# Nanobody design against a malvid 14-3-3 protein

A tyrosine on one of the target's helices lies within reach of all three CDR loops of the starting nanobody. The target is a 14-3-3 domain-containing protein from malvids, possibly one domain of it.

Target: MDIANAELAPTHPIRLGLALNFSVFYYEILNSPDRACSLAKQAFDDAIAELDTLGEESYKDSTLIMQLLRDNLTLWTSDMQDDAADEEIKEESAPKPAEEQQ

Starting nanobody: QVQLVESGGGLVRTGGSLRLSCAASGSSSSYRITKWYRQAPGLQREWIATILNPDLTVYASSVEGRFTGSRENEETVYLYLNNLEPEDTAVYYCEVIIPGEGRSYWGQGTQVTVSS

This is the structural model for those sequences.
């Protein structure tokens, strides 16, 4: 990841493909959906910001990988929201959000 | 040399709909990346949508759910504007990036006016 990021444009299919593979590894193997989504979203957003670096020969591969990143993000964030909504059987004492930051 | 034609603007009542068109001809590349922007008088140009493939479109939060982009063919993209409000009044521009050229092309703009 670090070497690909240093040498390749955000739209390069190798960089995008590594981001996709690592995001799936975080989600499926490490059970870390927050990190998986963060990595996939960062890769997708970085590519969207630099579309002028997209080459003709890599256009189909790069845009396919971008679509896969977006599809995974949609699926993964929908699953997390659906799980939260299904589990909101609320009585009086809902827990405070764990995202309290300093 | 790339030629870029925008059309489809006009006057419409609040709640109405329009279809804008952006056609980019004159490139040997089969691919176009189309971005839509708008600029109301006295305001900065605002990005509103990016269209890469038929199934890969990104929207600004200000228009998501109301505006829909679609690619008709290699040269032509549509932007459907629904549930229009007076705040949507602006000149709408398309920017087209041809992959591999490292530059972009801009249309002349098409006026959208939403009356109450």
């Amino acid at each position: 990841m670090d070497i690909a990021n240093a040498e390749l444009a955000p739209t390069h299919p190798i960089r995008l493909g590594l981001a996709l593979n690592f995001s799936v590894f975080y989600y499926e193997i490490l059970n870390s959906p927050d990190r998986a989504c963060s990595l996939a979203k960062q890769a997708f957003d970085d590519a969207i910001a630099e579309l002028d670096t997209l080459g003709e020969e890599s256009y189909k591969d790069s845009t396919l990988i971008m679509q896969l990143l977006r599809d995974n993000l949609t699926l993964w964030t929908s699953d997390m929201q659906d799980d939260a909504a299904d589990e909101e059987i609320k009585e009086e004492s809902a827990p405070k959000p764990a995202e309290e930051q300093q | 040399q790339v030629q870029l034609v925008e059309s489809g603007g006009g006057l419409v009542r609040t709640g109405g709909s329009l279809r804008l068109s952006c056609a980019a001809s004159g490139s040997s590349s089969s691919y176009r990346i189309t971005k839509w922007y708008r600029q109301a008088p006295g305001l900065q140009r605002e990005w509103i949508a990016t269209i890469l493939n038929p199934d890969l479109t990104v929207y600004a939060s200000s228009v998501e759910g109301r505006f829909t982009g679609s690619r008709e063919n290699e040269e032509t993209v549509y932007l459907y504007l629904n549930n229009l409000e007076p705040e949507d009044t602006a000149v709408y521009y398309c920017e087209v990036i041809i992959p591999g050229e490292g530059r972009s092309y801009w249309g002349q703009g098409t006026q959208v006016t939403v009356s109450s």

All structures and binding outcomes here are computed, not measured. Numbering is sequential along each chain and follows no antibody scheme. Substitutions are always in the nanobody, and target residues are identified as such.

Initially, Tyr31, Ile33 and Pro99 surround the target's Tyr59, while Leu52 and Asn53 hydrogen-bond to it. Leu56 and Val58 rest against the target's Phe44.

## 1. Arg32Lys/Asn53Thr/Asp55Lys

The Arg32Lys/Asn53Thr/Asp55Lys substitutions reduce predicted affinity. In CDR2, threonine loses the hydrogen bonds that Asn53 makes to the target's Tyr59 and Thr63, which may explain the drop. Lys55, like the aspartate, only grazes the target's Gln67.

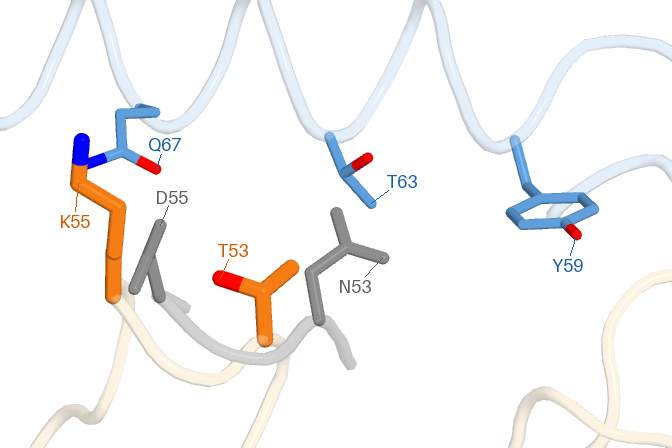
Asn53Thr and Asp55Lys near target Tyr59, Thr63 and Gln67, with old side chains gray, new ones orange and target residues blue. In every panel, a dashed line is a polar contact in that particular model; the description keeps to bonds found in a majority of the models.

## 2. Ser29Leu/Ile33Asp/Leu52Phe

The predicted effect of Ser29Leu/Ile33Asp/Leu52Phe on binding is a large reduction. No reliable pose emerges. Ile33 and Leu52 ordinarily cover the target's Leu51, a nonpolar surface that plausibly suits neither a carboxylate nor a bulkier ring.

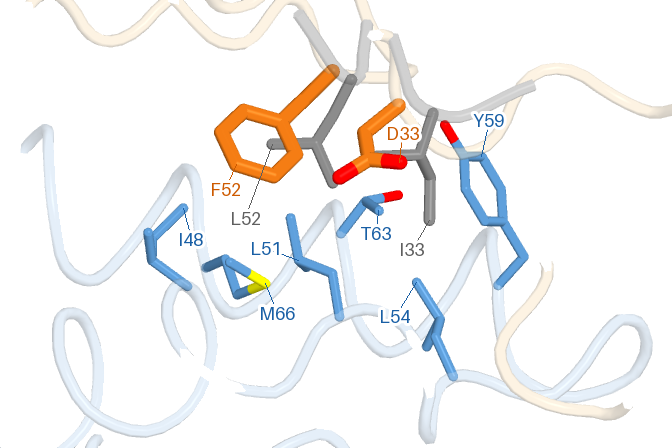
Leu52Phe and Ile33Asp laid onto the earlier pose, near target Leu51, Leu54 and Tyr59.

## 3. Leu56Gly/Thr57Trp/Gly100Asn

The Leu56Gly/Thr57Trp/Gly100Asn form is predicted to perform far worse than the best design so far. Its placement is uncertain. Glycine removes the side chain that meets the target's Phe44. The other substitutions add bulk where the backbone hydrogen-bonds to the target's Arg70 and Leu54.

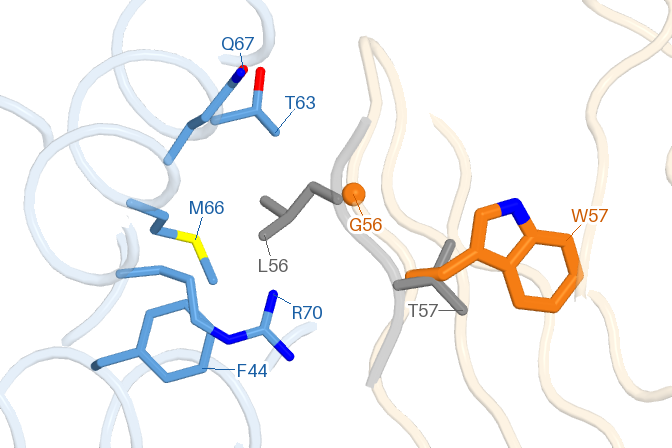
Leu56Gly and Thr57Trp laid onto the earlier pose, near target Phe44 and Arg70.

## 4. Ser29Tyr/Ser30Glu/Pro99Tyr

Ser29Tyr/Ser30Glu/Pro99Tyr sharply reduces predicted affinity. The model finds no convincing pose. Tyrosine may be too large for Pro99's place against the target's Glu56 and Tyr59, and Glu30 could be repelled by that same glutamate.

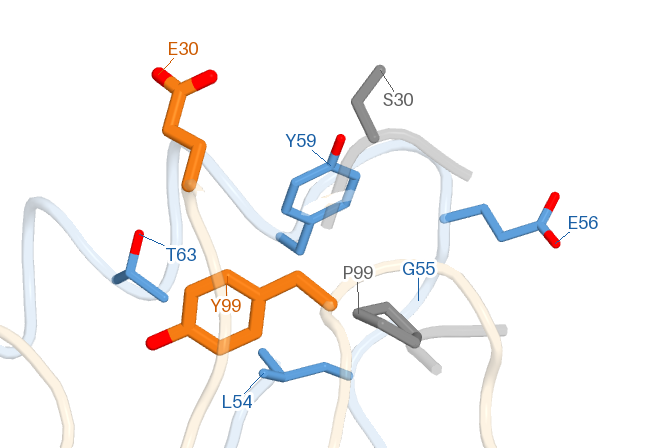
Pro99Tyr and Ser30Glu near target Glu56 and Tyr59.

## 5. Ser29His/Tyr31Met/Leu56Asn

The computed effect of Ser29His/Tyr31Met/Leu56Asn is weaker binding. Met31 keeps none of the tyrosine's contacts with the target's Glu56, Tyr59 and Lys60. Asn56 leaves the target's Phe44 to hydrogen-bond with Gln67, a polar gain that apparently cannot offset the lost packing.

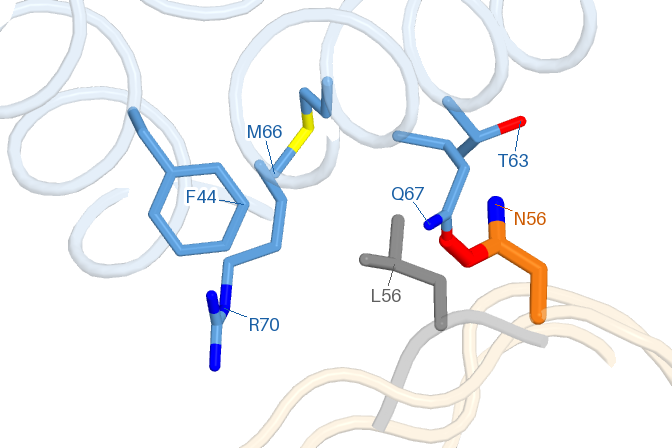
Leu56Asn near target Phe44 and Gln67.

## 6. Arg32Phe/Thr57Ser/Pro99Ala

The Arg32Phe/Thr57Ser/Pro99Ala form is predicted to perform worse than the best design so far. Ser57 retains the backbone bond to the target's Arg70, and Phe32 stays peripheral. Ala99 still meets the target's Tyr59 but loses Glu56, suggesting that the proline ring fills this spot better.

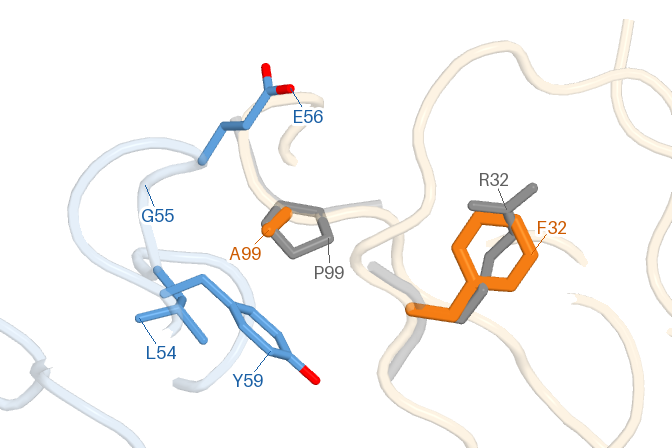
Pro99Ala and Arg32Phe near target Glu56 and Tyr59.

## 7. Ser29Asn/Asn53Phe/Asp55Thr

The Ser29Asn/Asn53Phe/Asp55Thr substitutions lower predicted affinity. Asn29 gains contact with the target's Glu56, and Thr55 hydrogen-bonds to its Gln67. However, Phe53 has no polar side chain to offer the target's Thr63, and binds Tyr59 through its backbone while the nanobody's Leu52 loses that bond.

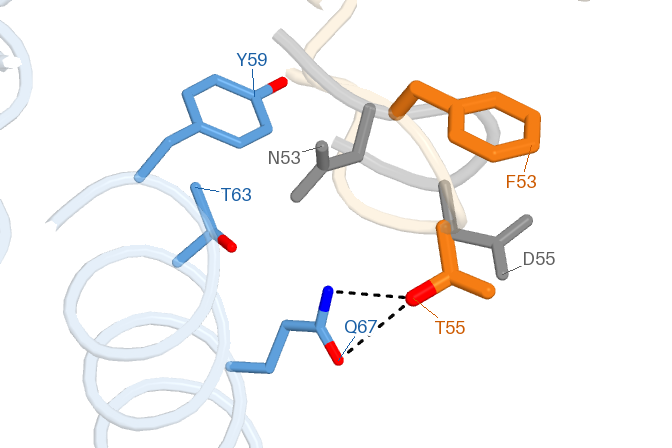
Asn53Phe and Asp55Thr near target Tyr59, Thr63 and Gln67.

## 8. Arg32Val/Ile33Gln/Lys35His

The modelled effect of Arg32Val/Ile33Gln/Lys35His on binding is a reduction. Val32 and Gln33 form backbone hydrogen bonds to the target's Tyr59. Glutamine also bonds to the backbone of the target's Leu51 but gives up isoleucine's packing against Leu51 and Leu54, probably a poor exchange. The nanobody's Gly100 loses its backbone bond too.

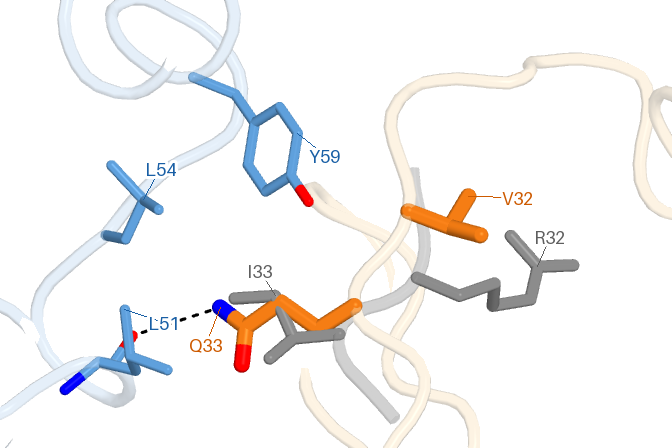
Ile33Gln and Arg32Val near target Leu51, Leu54 and Tyr59.

## 9. Ser29Asn/Tyr31Ser/Gly102Arg

The Ser29Asn/Tyr31Ser/Gly102Arg form is expected to bind far less well than the best design so far. Ser31 touches the target's Tyr59 but lacks the aromatic ring's reach to Glu56 and Lys60. Arg102 merely brushes the target's Asp52, forming no salt bridge.

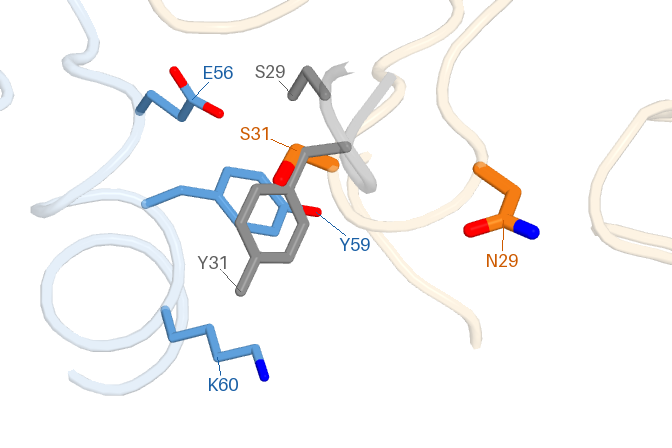
Tyr31Ser and Ser29Asn near target Glu56, Tyr59 and Lys60.

## 10. Leu52Phe/Leu56Asn/Gly102Asn

Leu52Phe/Leu56Asn/Gly102Asn greatly reduces predicted affinity. No dependable pose is found. Both CDR2 leucines are replaced, so crowding at the target's Leu51 and lost nonpolar contact at its Phe44 are both possible causes.

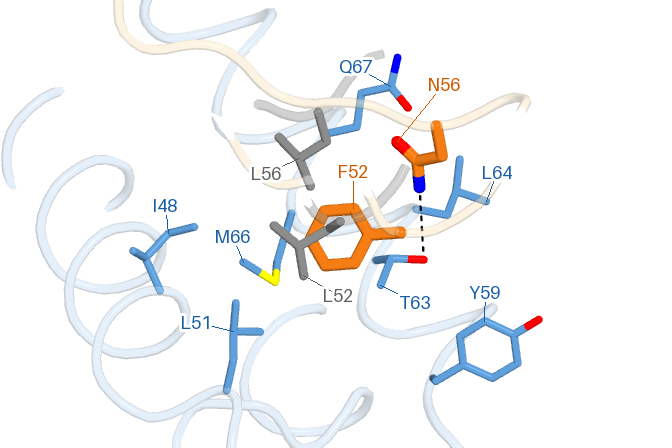
Leu52Phe and Leu56Asn near target Leu51, Tyr59 and Gln67.

## 11. Ser29Arg/Arg32Phe/Thr57Asp

The predicted effect of Ser29Arg/Arg32Phe/Thr57Asp is weaker binding. Arg29 forms a salt bridge with the target's Glu56, but Tyr31 and Ile33 both lose contacts nearby. Despite its complementary charge, Asp57 holds the target's Arg70 only through the backbone, as threonine does.

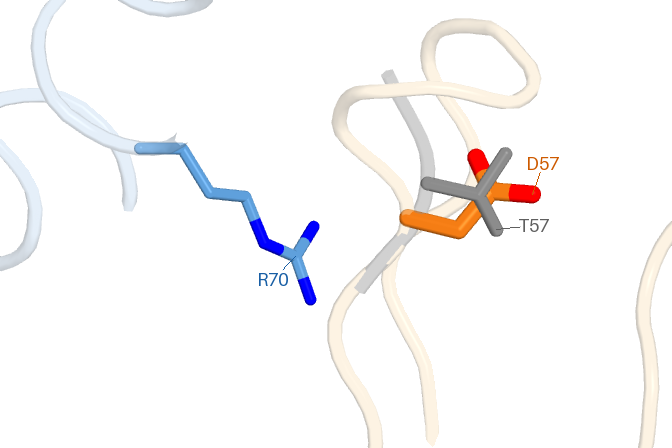
Thr57Asp near target Arg70.

## 12. Tyr31Leu/Asn53Phe/Gly100Thr

The Tyr31Leu/Asn53Phe/Gly100Thr form is predicted to perform far worse than the best design so far. It cannot be placed with confidence. Two partners of the target's Tyr59 change at once, and branched threonine may disturb the backbone bond that Gly100 makes to the target's Leu54.

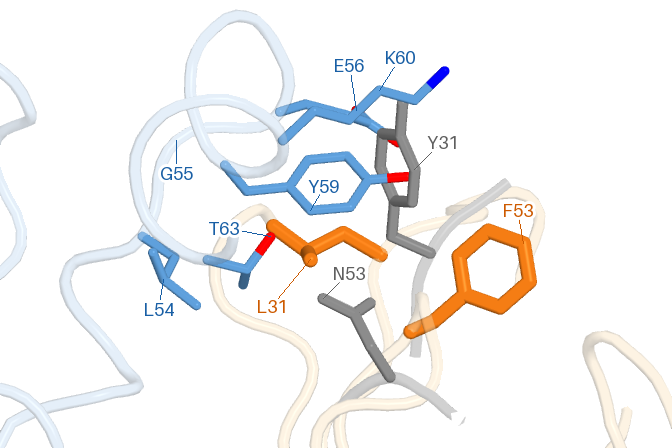
Tyr31Leu and Asn53Phe near target Glu56, Tyr59 and Thr63.

## 13. Ser28Thr/Asn53Asp/Gly102Ser

Ser28Thr/Asn53Asp/Gly102Ser is about neutral for predicted affinity, and the starting design stays in place. Asp53, similar in size to asparagine, lies against the target's Tyr59 and makes a backbone bond to it, perhaps compensating for the one Leu52 loses. Thr28 and Ser102 make no lasting contact.

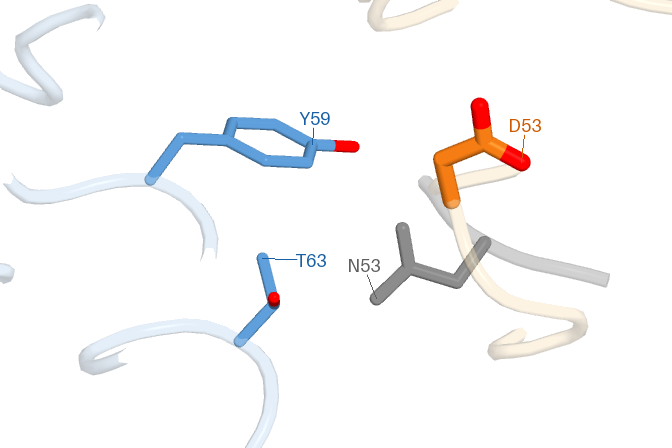
Asn53Asp near target Tyr59 and Thr63.

## 14. Asp55Lys/Thr57Ile/Ile97Ser

The predicted effect of Asp55Lys/Thr57Ile/Ile97Ser on binding is an improvement, and all three are carried forward. Lys55 lies along the target's Gln67 and adds a backbone bond to Arg70, beside the one Ile57 retains. Ser97 gives up contact with the target's Asp52, while Pro99 gains the target's Gly55. Lys55 makes no such bond in variant 1, so its contribution seems to depend on the accompanying substitutions.

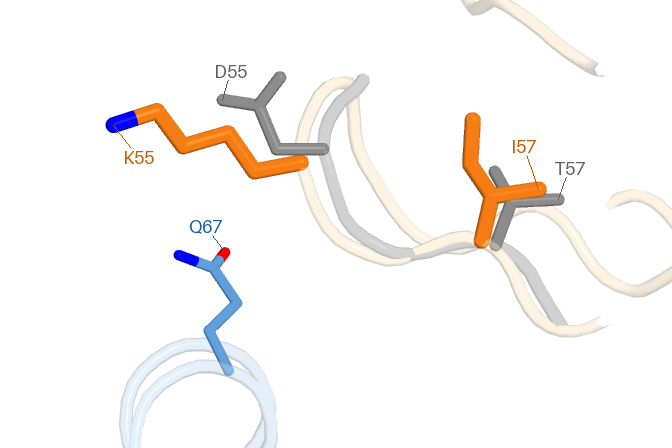
Asp55Lys and Thr57Ile near target Gln67.

## 15. Ser30Lys/Arg32Lys/Asn53Thr

The Ser30Lys/Arg32Lys/Asn53Thr form is predicted to outperform the best design so far, and replaces it. Thr53 sits against the target's Thr63, while neither new lysine makes firm contact. All the substitutions of variant 1 are now present, with the opposite outcome. Asn53 has already lost its hydrogen bonds in variant 14, so replacing it probably costs little here.

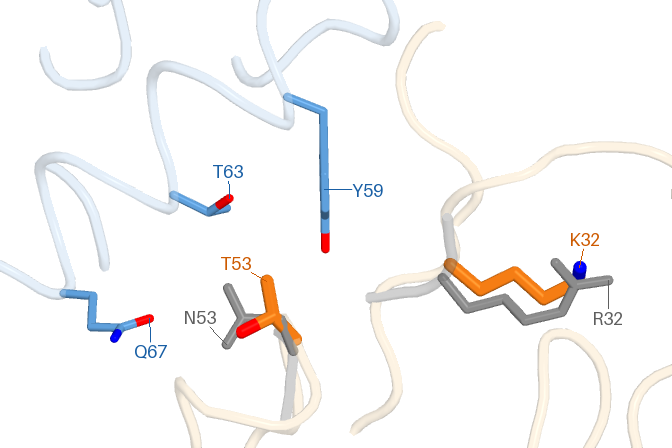
Asn53Thr and Arg32Lys near target Tyr59, Thr63 and Gln67.

## 16. Lys32Arg/Thr50Val/Leu56Phe

Lys32Arg/Thr50Val/Leu56Phe strongly reduces predicted affinity. In variant 15, Leu56 nestles among the target's Phe44, Thr63 and Met66. Phenylalanine loses Thr63 and extends to Gln67 and Arg70, and both backbone bonds to Arg70 disappear, suggesting that the ring displaces the loop. Val50's new contact with the target's Ile48 does not make up for this.

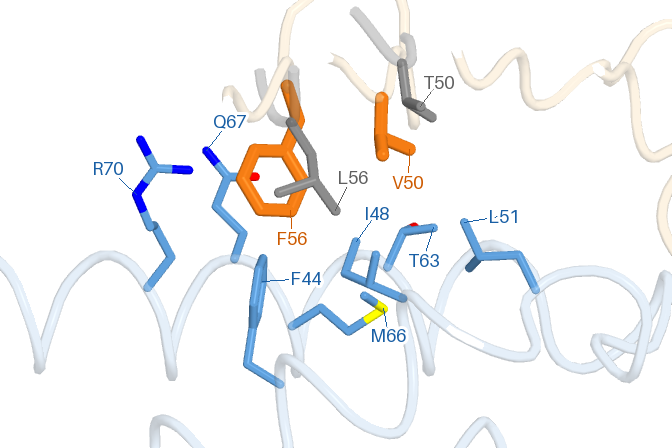
Leu56Phe and Thr50Val near target Phe44, Ile48, Met66 and Arg70.

## 17. Lys32Tyr/Lys55Asp/Ser97Ile

The computed effect of Lys32Tyr/Lys55Asp/Ser97Ile on binding is a large reduction. Two substitutions from variant 14 are reversed. Asp55 loses the close contact with the target's Gln67 and the backbone bond to Arg70. Ile97 reaches the target's Leu51, but Pro99 loses the target's Gly55, so either reversal could matter.

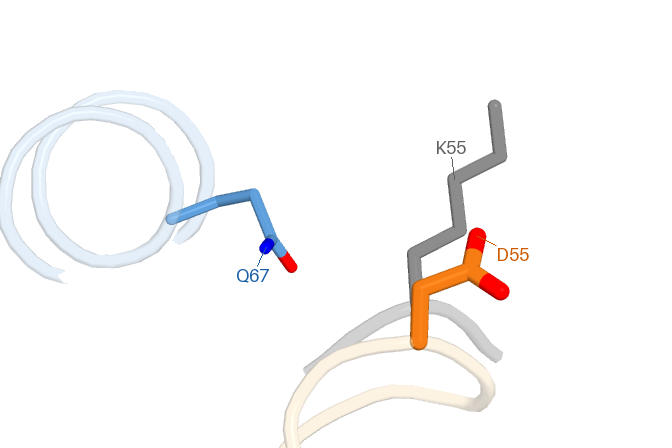
Lys55Asp near target Gln67.

## 18. Tyr31His/Ile57Val/Val58Arg

The Tyr31His/Ile57Val/Val58Arg form is predicted to fall far below the best design so far. His31 still meets the target's Tyr59, and Arg58 gains a salt bridge with its Asp45. Yet Val57 loses the backbone bond to the target's Arg70, and Ile33 leaves Tyr59. Accommodating the long arginine may pull the loop out of place.

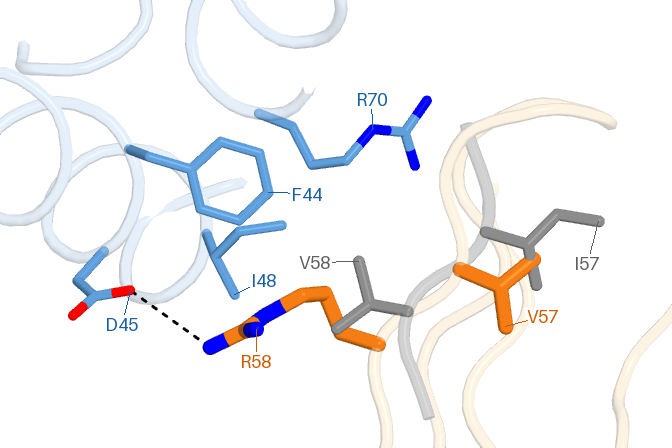
Val58Arg and Ile57Val near target Phe44, Asp45 and Arg70.

## 19. Tyr31Arg/Thr53Ser/Leu56Tyr

Tyr31Arg/Thr53Ser/Leu56Tyr greatly lowers predicted affinity. The pose shifts, with Tyr56 leaving the target's Phe44 pocket to hydrogen-bond with Asp71 and the Gln67 backbone. Arg31 forms a salt bridge with the target's Glu56, but Ser53 loses Thr63, and both Ile33 and Leu52 come off the target's Leu51. The polar gains appear not to repay the lost packing.

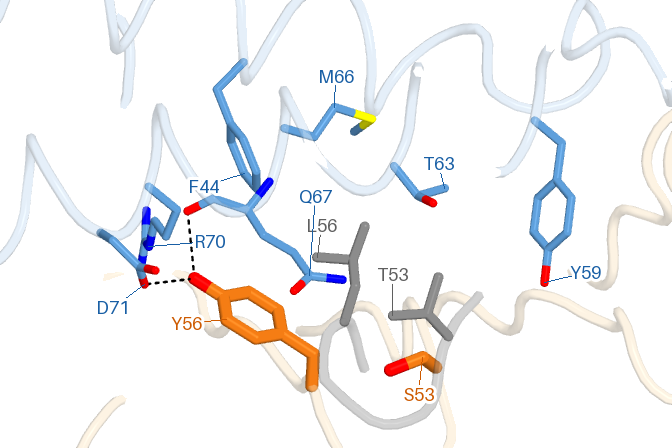
Leu56Tyr and Thr53Ser near target Phe44, Thr63, Gln67 and Asp71.

## The resulting design

Variant 15 is the best overall, with a confidently modelled interface and far better predicted binding than the start. It carries Ser30Lys/Arg32Lys/Asn53Thr/Asp55Lys/Thr57Ile/Ile97Ser.

Final nanobody: QVQLVESGGGLVRTGGSLRLSCAASGSSSKYKITKWYRQAPGLQREWIATILTPKLIVYASSVEGRFTGSRENEETVYLYLNNLEPEDTAVYYCEVSIPGEGRSYWGQGTQVTVSS

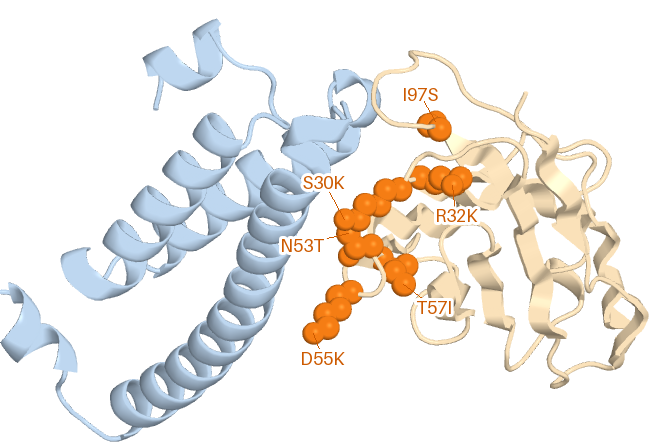
The final complex, with the target pale blue, the nanobody pale orange and side chains that differ from the start as orange spheres.

## What this target wants

Every variant combines substitutions, so preferences at single positions are inferences. The predictions favor surrounding the target's Tyr59 with aromatic Tyr31, aliphatic Ile33 and compact Pro99. Ile33 and Leu52 cover the target's Leu51, while Leu56 and Val58 supply medium-sized nonpolar side chains to its Phe44.

They also favor a CDR2 backbone that can hydrogen-bond to the target's Tyr59 from position 52 and to its Arg70 from positions 55 and 57. Lys55 and Ile57, together with Ser97, support this arrangement, and in that setting a small threonine at 53 suits the target's Thr63.

The predictions argue against aromatic rings at nanobody positions 52 and 56, polar residues at 33 and 56, and replacing Tyr31, Pro99 or Gly100. New salt bridges at the rim are best avoided when they come at the expense of central packing or the backbone bonds.